The surface covered by this binder combined a largely hydrophobic patch, formed by strands, loops and a short helix, with a more polar, charged rim. It belonged to an ATPase from Chitinophagaceae, possibly one domain of the protein.

Target sequence: MKHNTQLKIALGVASVHTETSMWRYKAPKGEQGTQIDLLIDRQDLCINICEMKFSIDEFVISKSYATELENKLKVFRSNTGTRKTIFLTMVTTYGVKSIKNYPGLIQQEVKMDALFK

Starting binder, a 93-residue helical miniprotein: SNQLKLKANELNAEGDEVLRVGDATAEEIADLIFKFLVVTLLAKQDGEINDKQAAKFEKKIKALLKFLATKPGGKKPLKVLKKAKKLYKKAMQ

Predicted starting complex, target first:
């Protein structure tokens, strides 16, 4: 419990036994790479895959970015074989605009102002 | 602490590559600098850097991010990344 962080508190996982991992996945040389900004590997059979985006307003997810996120999840599941539940988590400055339009893609969000409080 | 230092090194190296290629947009550079901020906040929360050091970094980085949001032209985004990398490296050493 000594390694609980404010990010874990903001994600609502402070009471769950977790192993925090900061992880970058890179595809083999010459292939389309996939990077994960922050991975939180939890002992409650869940993984938070965190994407970090800066905006001075609510962050707008373009169609191309949504496709990129879907591919990132596909590559992660395929390469790790994980059976854990994956929570794609957006870490943004002021939140994601119309986040309810992405219920099958984005599971959680963390706002930067919450990280500072 | 090993995971935060590894991530810090990866982000610093990513910054070097972005500067080398030189074609990143202000938005892409802002996203990278935002990652510097998040890693630094995690280091503060874990006790790896002190509150004064972290607060100084946070103030300067937020100002740089706000400037990048105005989508400055020319080489200005790359100059901002150079400054942010310097600040980040100092904060995380």
């Amino acid at each position: 419990m000594k390694h609980n962080t404010q990010l874990k508190i903001a994600l609502g996982v402070a009471s769950v036994h977790t192993e925090t991992s900061m992880w970058r996945y890179k595809a083999p040389k010459g292939e389309q790479g996939t990077q994960i900004d922050l991975l939180i590997d939890r002992q409650d059979l869940c993984i938070n895959i965190c994407e970090m985006k800066f905006s001075i307003d609510e962050f707008v997810i373009s169609k191309s970015y949504a496709t990129e996120l879907e591919n990132k999840l596909k590559v992660f599941r395929s390469n790790t074989g994980t059976r854990k539940t994956i929570f794609l988590t957006m870490v943004t400055t002021y939140g994601v605009k119309s986040i309810k339009n992405y219920p099958g893609l984005i599971q959680q969000e963390v706002k930067m102002d919450a990280l500072f409080k | 602490s090993n995971q935060l230092k590894l991530k810090a090194n990866e982000l610093n190296a990513e910054g070097d590559e972005v500067l080398r290629v030189g074609d990143a947009t202000a938005e892409e550079i802002a996203d990278l600098i935002f990652k510097f901020l998040v890693v630094t906040l995690l280091a503060k929360q874990d006790g790896e850097i002190n509150d004064k050091q972290a607060a100084k970094f946070e103030k300067k980085i937020k100002a740089l991010l706000k400037f990048l949001a105005t989508k400055p032209g020319g080489k200005k985004p790359l100059k901002v990344l150079k400054k942010a990398k310097k600040l980040y490296k100092k904060a995380m050493q």

All structures and binding outcomes were computed, not measured. Each variant was built on the reference, the best design up to that point, and compared with it.

## Variant 1: D31I+A69L

The D31I+A69L variant's predicted affinity sank far below the reference. Binder Asp31 had formed a salt bridge with target Lys53 and a hydrogen bond to the backbone of target Phe54, while binder Ala69 touched target Ile56. Isoleucine could supply neither polar bond, but no reliable complex emerged, so the cause remained uncertain.

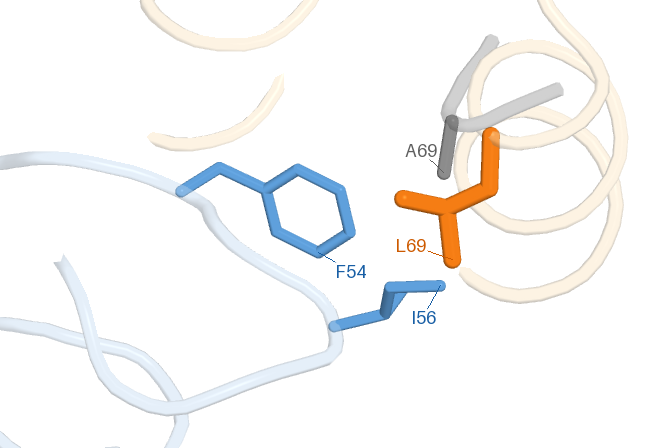
A69L overlaid on the earlier pose near target Phe54 and Ile56, with the old side chain gray, the new orange and target residues blue. Throughout, dashed lines are the polar contacts of just the one model drawn; the discussion ignores those that don't recur across predictions.

## Variant 2: E14Y+L37P

E14Y+L37P was predicted to render the binder much less potent. Binder Tyr14 lost the glutamate's salt bridge to target Arg24. Binder Pro37 still touched target Phe116, but proline lacks the backbone hydrogen a helix needs and may have distorted helix 2. The pose shifted.

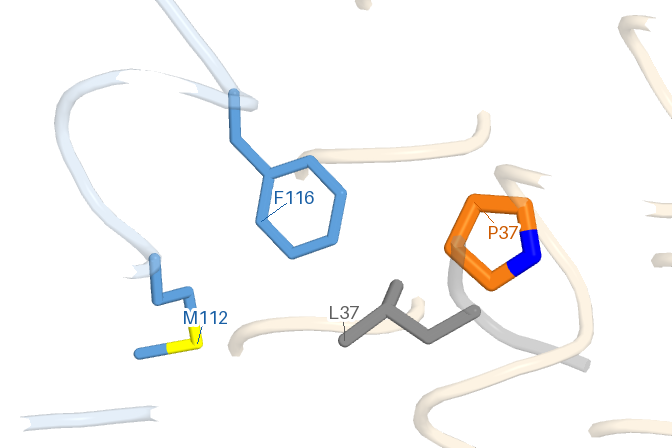
L37P beside target Met112 and Phe116.

## Variant 3: V39I+L41K

With V39I+L41K, modelled engagement was roughly preserved. Binder position 39 made no consistent contact either way. Binder Lys41 rested against target Leu115, which leucine had only grazed, presumably using its hydrocarbon stem. Neither mutation was kept.

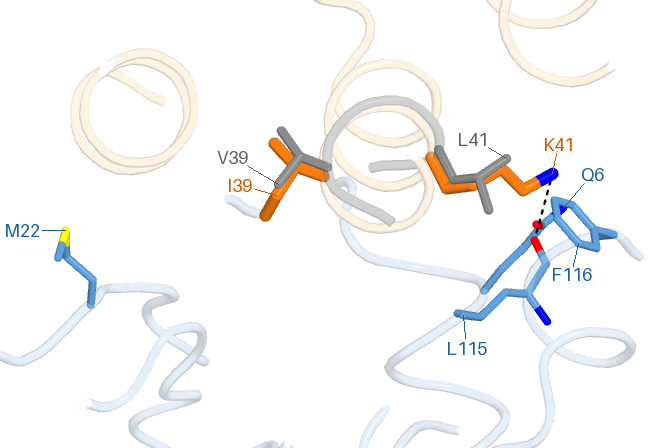
L41K and V39I with target Gln6, Met22, Leu115 and Phe116.

## Variant 4: I61V+L65F

The I61V+L65F variant was predicted to bind better and became the reference. Binder position 61 stayed off the interface. In helix 3, binder Phe65 met target Phe54 as leucine had, perhaps benefiting from aromatic packing. Binder Lys7 also gained a salt bridge to target Asp37.

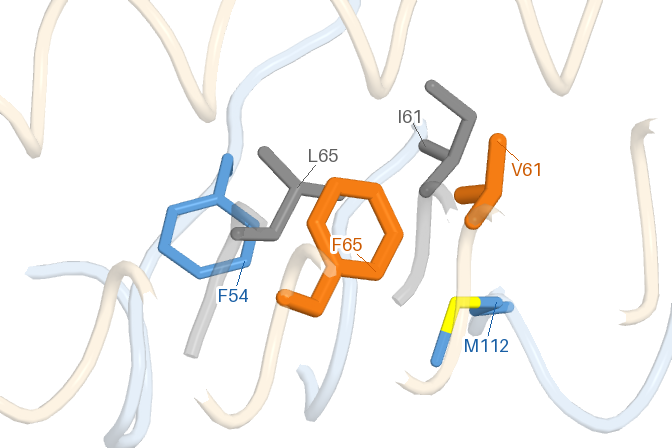
L65F and I61V with target Phe54 and Met112.

## Variant 5: L37P+D46Q

Once L37P+D46Q was introduced, computed binding became far weaker. Binder position 37 kept target Phe116 but lost target Met112, and binder Gln46 only brushed target Thr20, away from the N-terminal residues that aspartate had grazed. The pose shifted again, making the helix-breaking proline the likelier cause.

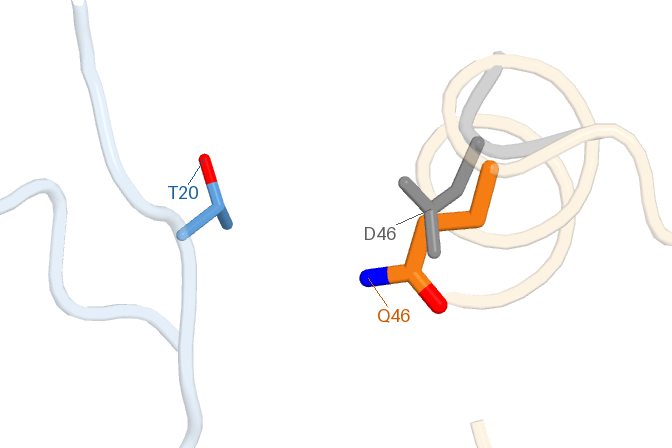
D46Q near target Thr20, with the old binder overlaid on the new pose.

## Variant 6: F65Y+A69P

Swapping in F65Y+A69P left a much weaker predicted binder. Binder Tyr65 moved from target Phe54 to Met112 and Phe116, while binder Pro69 traded target Ile56 for Phe54. Proline may have disturbed helix 3, although the added hydroxyl could also have suited this nonpolar surface poorly.

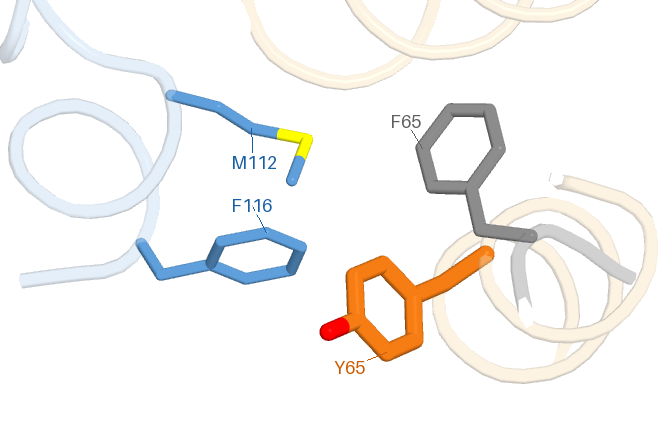
F65Y near target Met112 and Phe116, with the old binder overlaid on the new pose.

## Variant 7: F34T+V38K

The F34T+V38K variant's computed affinity fell far below the reference. Binder Phe34 had nestled among target Met52, Lys53, Phe54, Val91, Thr92, Thr93 and Met112, with binder Val38 against target Met52 and Leu115. Both replacements hardly reached the target, and the binder docked differently. A small polar group and a charge probably could not replace this hydrophobic core.

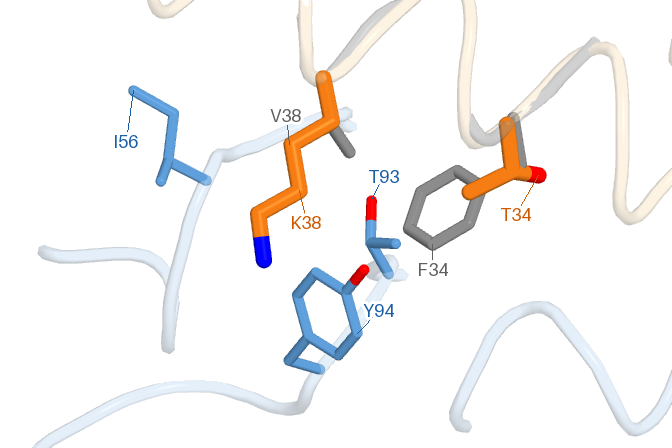
F34T and V38K near target Ile56, Thr93 and Tyr94, with the old binder overlaid on the new pose.

## Variant 8: L37I+Q45N

L37I+Q45N made the modelled binder far less potent. Binder Ile37 only skimmed target Phe116 and lost target Met112. Binder Asn45 still touched target Thr5 but lacked glutamine's hydrogen bonds to the backbone of target Gln6 and Leu115. Even conservative mutations apparently cost necessary reach.

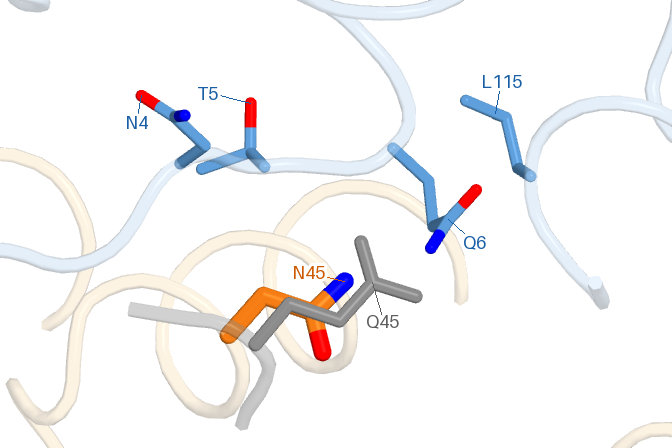
Q45N with target Asn4, Thr5, Gln6 and Leu115.

## Variant 9: Q3R+L42N

With Q3R+L42N, predicted engagement was severely impaired. Binder Arg3 added a salt bridge to target Glu19. Binder Asn42 hydrogen-bonded to target Thr5 but gave up leucine's packing against target Leu7 and Leu38, and binder Lys7 parted from its salt bridge with target Asp37. These contacts did not reveal which mutation was responsible.

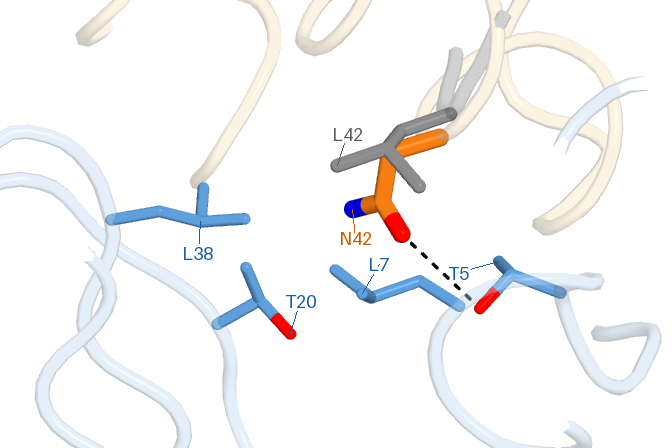
L42N with target Thr5, Leu7, Thr20 and Leu38.

## Variant 10: D31F+L42S

The D31F+L42S variant was predicted to bind about as well and was not kept. Binder Phe31 lost the backbone hydrogen bond to target Phe54 but lay across target Met52, Lys53 and Phe54. Binder Ser42 retained only a glancing contact with target Thr5. Aromatic packing may have offset the losses.

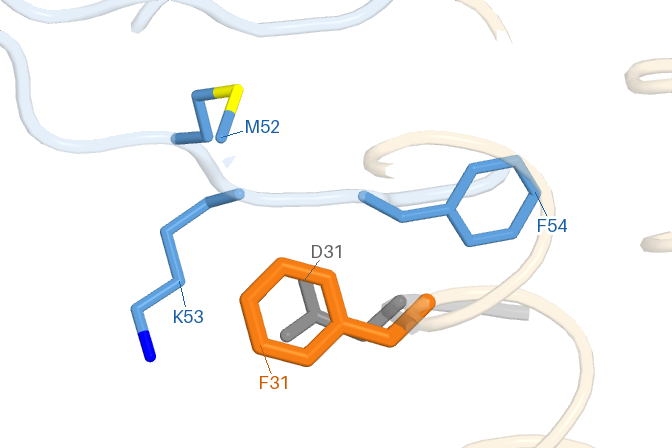
D31F with target Met52, Lys53 and Phe54.

## Variant 11: E10V+K62R

Once E10V+K62R was introduced, modelled binding weakened sharply. In helix 1, binder Val10 lost glutamate's contact with target Met22 and its salt bridge to target Arg24. Binder Arg62 stayed against target Phe116 and paired with target Asp113, but the pose shifted, suggesting that helix 1 had lost an anchor.

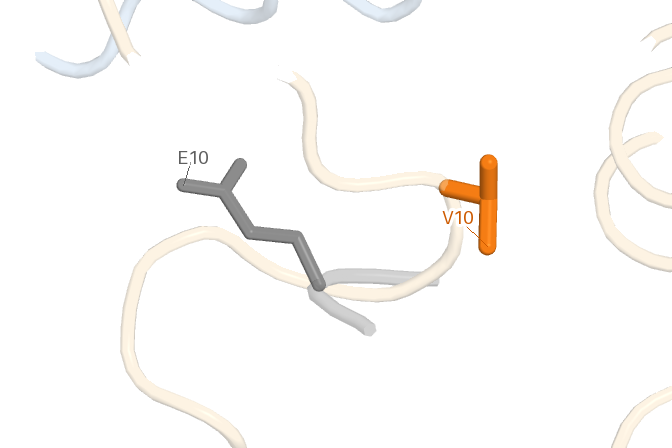
E10V, with the old binder overlaid on the new pose and no target residue close enough to draw.

## Variant 12: L37N+Q45M

Swapping in L37N+Q45M left a far weaker predicted binder, with no trustworthy pose. Binder Asn37 put a polar group where leucine had met target Met112 and Phe116, and binder Met45 lacked the amide that had bonded to the target backbone. Either mismatch could have mattered.

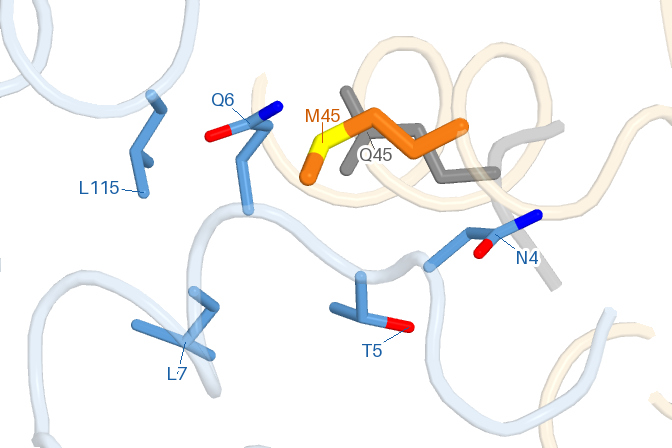
Q45M with target Asn4, Thr5, Gln6, Leu7 and Leu115.

## Variant 13: D31E+F34L

The D31E+F34L variant's predicted affinity dropped far below the reference. Binder Glu31 formed a salt bridge with target Lys53 but lost the hydrogen bond to target Phe54. Binder Leu34 retained only target Met52, and the pose shifted. Hydrophobicity alone seemed insufficient without the broad ring.

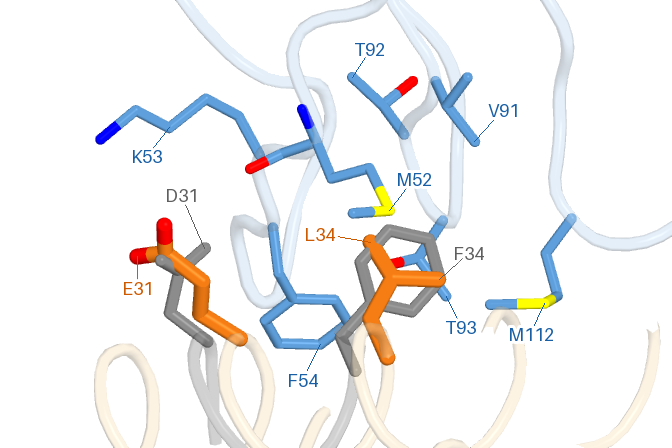
F34L and D31E with target Met52, Lys53, Phe54, Val91, Thr92, Thr93 and Met112.

## Variant 14: T40G+D46E

T40G+D46E was predicted to render the binder more potent, and both mutations were carried forward. Binder position 40 had no stable contact before or after. Where aspartate had only grazed the target's N-terminus, the longer binder Glu46 lay against target Lys2, and its backbone hydrogen-bonded to that of target His3. This closer fit plausibly helped.

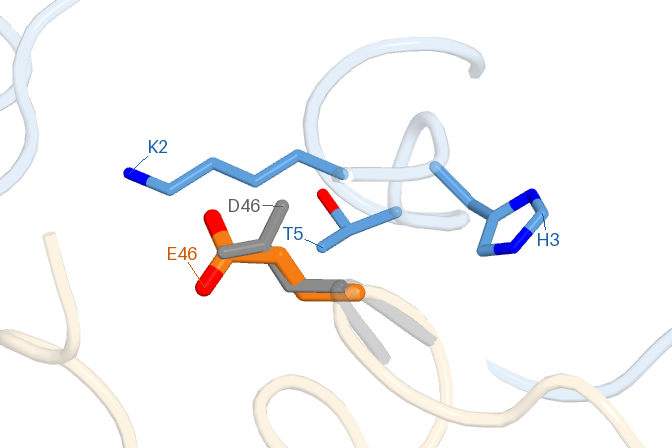
D46E with target Lys2, His3 and Thr5.

## Variant 15: F65L+Y88L

With F65L+Y88L, computed engagement was greatly impaired. Binder Phe65, by then against target Met112 and Phe116, reverted to a leucine touching target Phe54. Binder position 88 stayed off the interface. The result again suggested a benefit from Phe65, although losing Tyr88 might have affected the binder's fold.

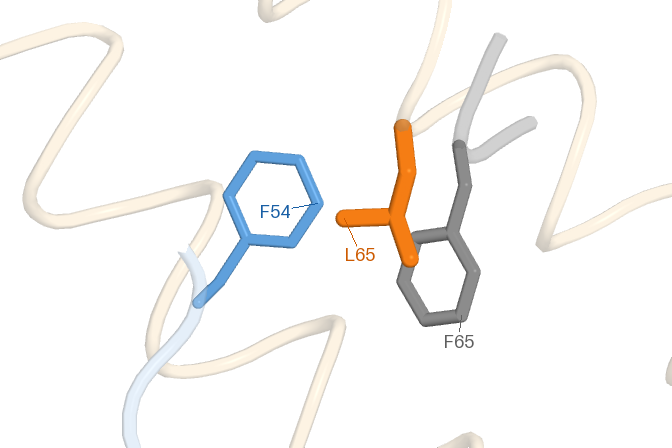
F65L near target Phe54, with the old binder overlaid on the new pose.

## Variant 16: A69E+L87V

The A69E+L87V variant was predicted to bind better and became the reference. Binder Glu69 gave up alanine's contact with target Tyr94. In a shifted pose, binder Val87 on helix 4 met target Phe116 and Lys117, where leucine had made no lasting contact. Binder Lys7 also regained a salt bridge to target Asp37, so the benefit may have come from reseating the whole binder.

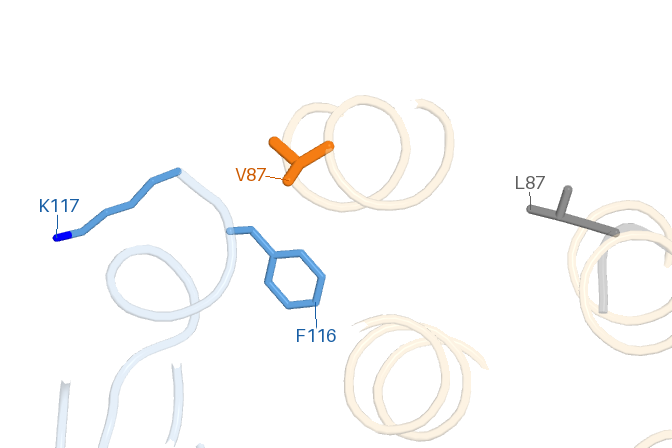
L87V near target Phe116 and Lys117, with the old binder overlaid on the new pose.

## Variant 17: L42E+V80A

Once L42E+V80A was introduced, modelled binding was about as tight as before, and the reference stood. Binder Glu42 kept leucine's contacts with target Thr5 and Leu7 and added hydrogen bonds to target Thr5 and Thr20. Binder Ala80 kept target Phe54 and Tyr94 but lost target Ile56 and Thr93. Gains and losses may have cancelled.

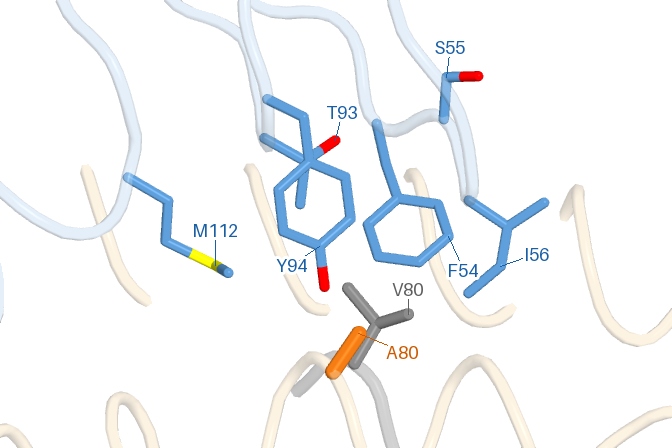
V80A with target Phe54, Ser55, Ile56, Thr93, Tyr94 and Met112.

## Variant 18: F34Y+E46S

Swapping in F34Y+E46S left a weaker predicted binder. Binder Tyr34 lost target Val91, Thr92 and Thr93 in a shifted pose, perhaps because its hydroxyl did not fit. The short binder Ser46 lost glutamate's hydrogen bond to target Thr20 and only brushed target His3 and Thr5.

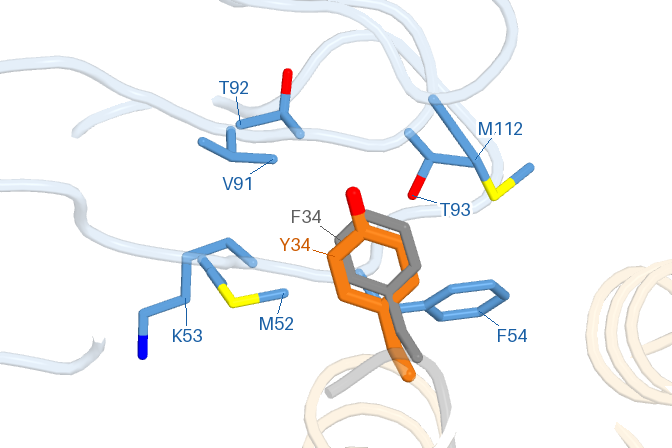
F34Y with target Met52, Lys53, Phe54, Val91, Thr92, Thr93 and Met112.

## The best design and its lessons

Variant 16 was the best overall, carrying T40G+D46E+I61V+L65F+A69E+L87V. Its complex was modelled with confidence, and its predicted binding far exceeded that of the starting design.

Final sequence: SNQLKLKANELNAEGDEVLRVGDATAEEIADLIFKFLVVGLLAKQEGEINDKQAAKFEKKVKALFKFLETKPGGKKPLKVLKKAKKVYKKAMQ

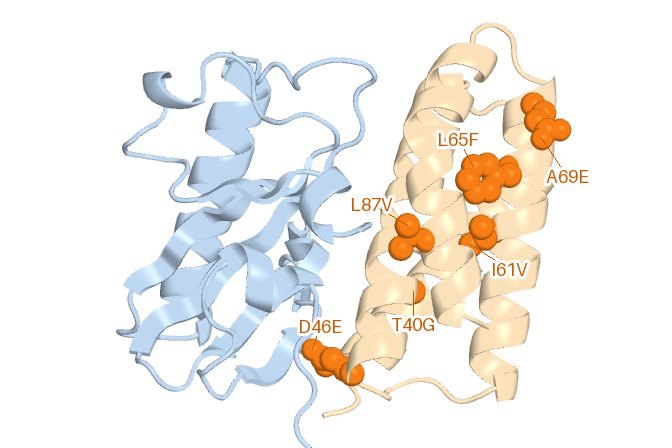
The final complex, with the target pale blue, the binder pale orange and side chains differing from the start as orange spheres.

Because mutations came in pairs, preferences at single positions remained inferences. The predictions favored a hydrophobic center on binder helix 2: Phe34 among target Phe54, Val91 and Met112, with Leu37 and Val38 against target Phe116. Helix 4 extended this packing through small nonpolar residues, binder Val80 by target Phe54 and Val87 by target Phe116. Phenylalanine also appeared preferable at binder position 65, despite having no steady target contact in the final model.

At the rim, the predictions favored long polar side chains: binder Lys7 and Lys35 facing target Asp37, binder Glu10 facing target Arg24, and binder Gln45 and Glu46 along the target's N-terminal segment. Binder positions 31, 41 and 42 accepted some substitutions. The predictions argued against prolines within helices, any tested replacement of binder Phe34 or Leu37, and shorter or nonpolar side chains in place of binder Glu10 or Gln45.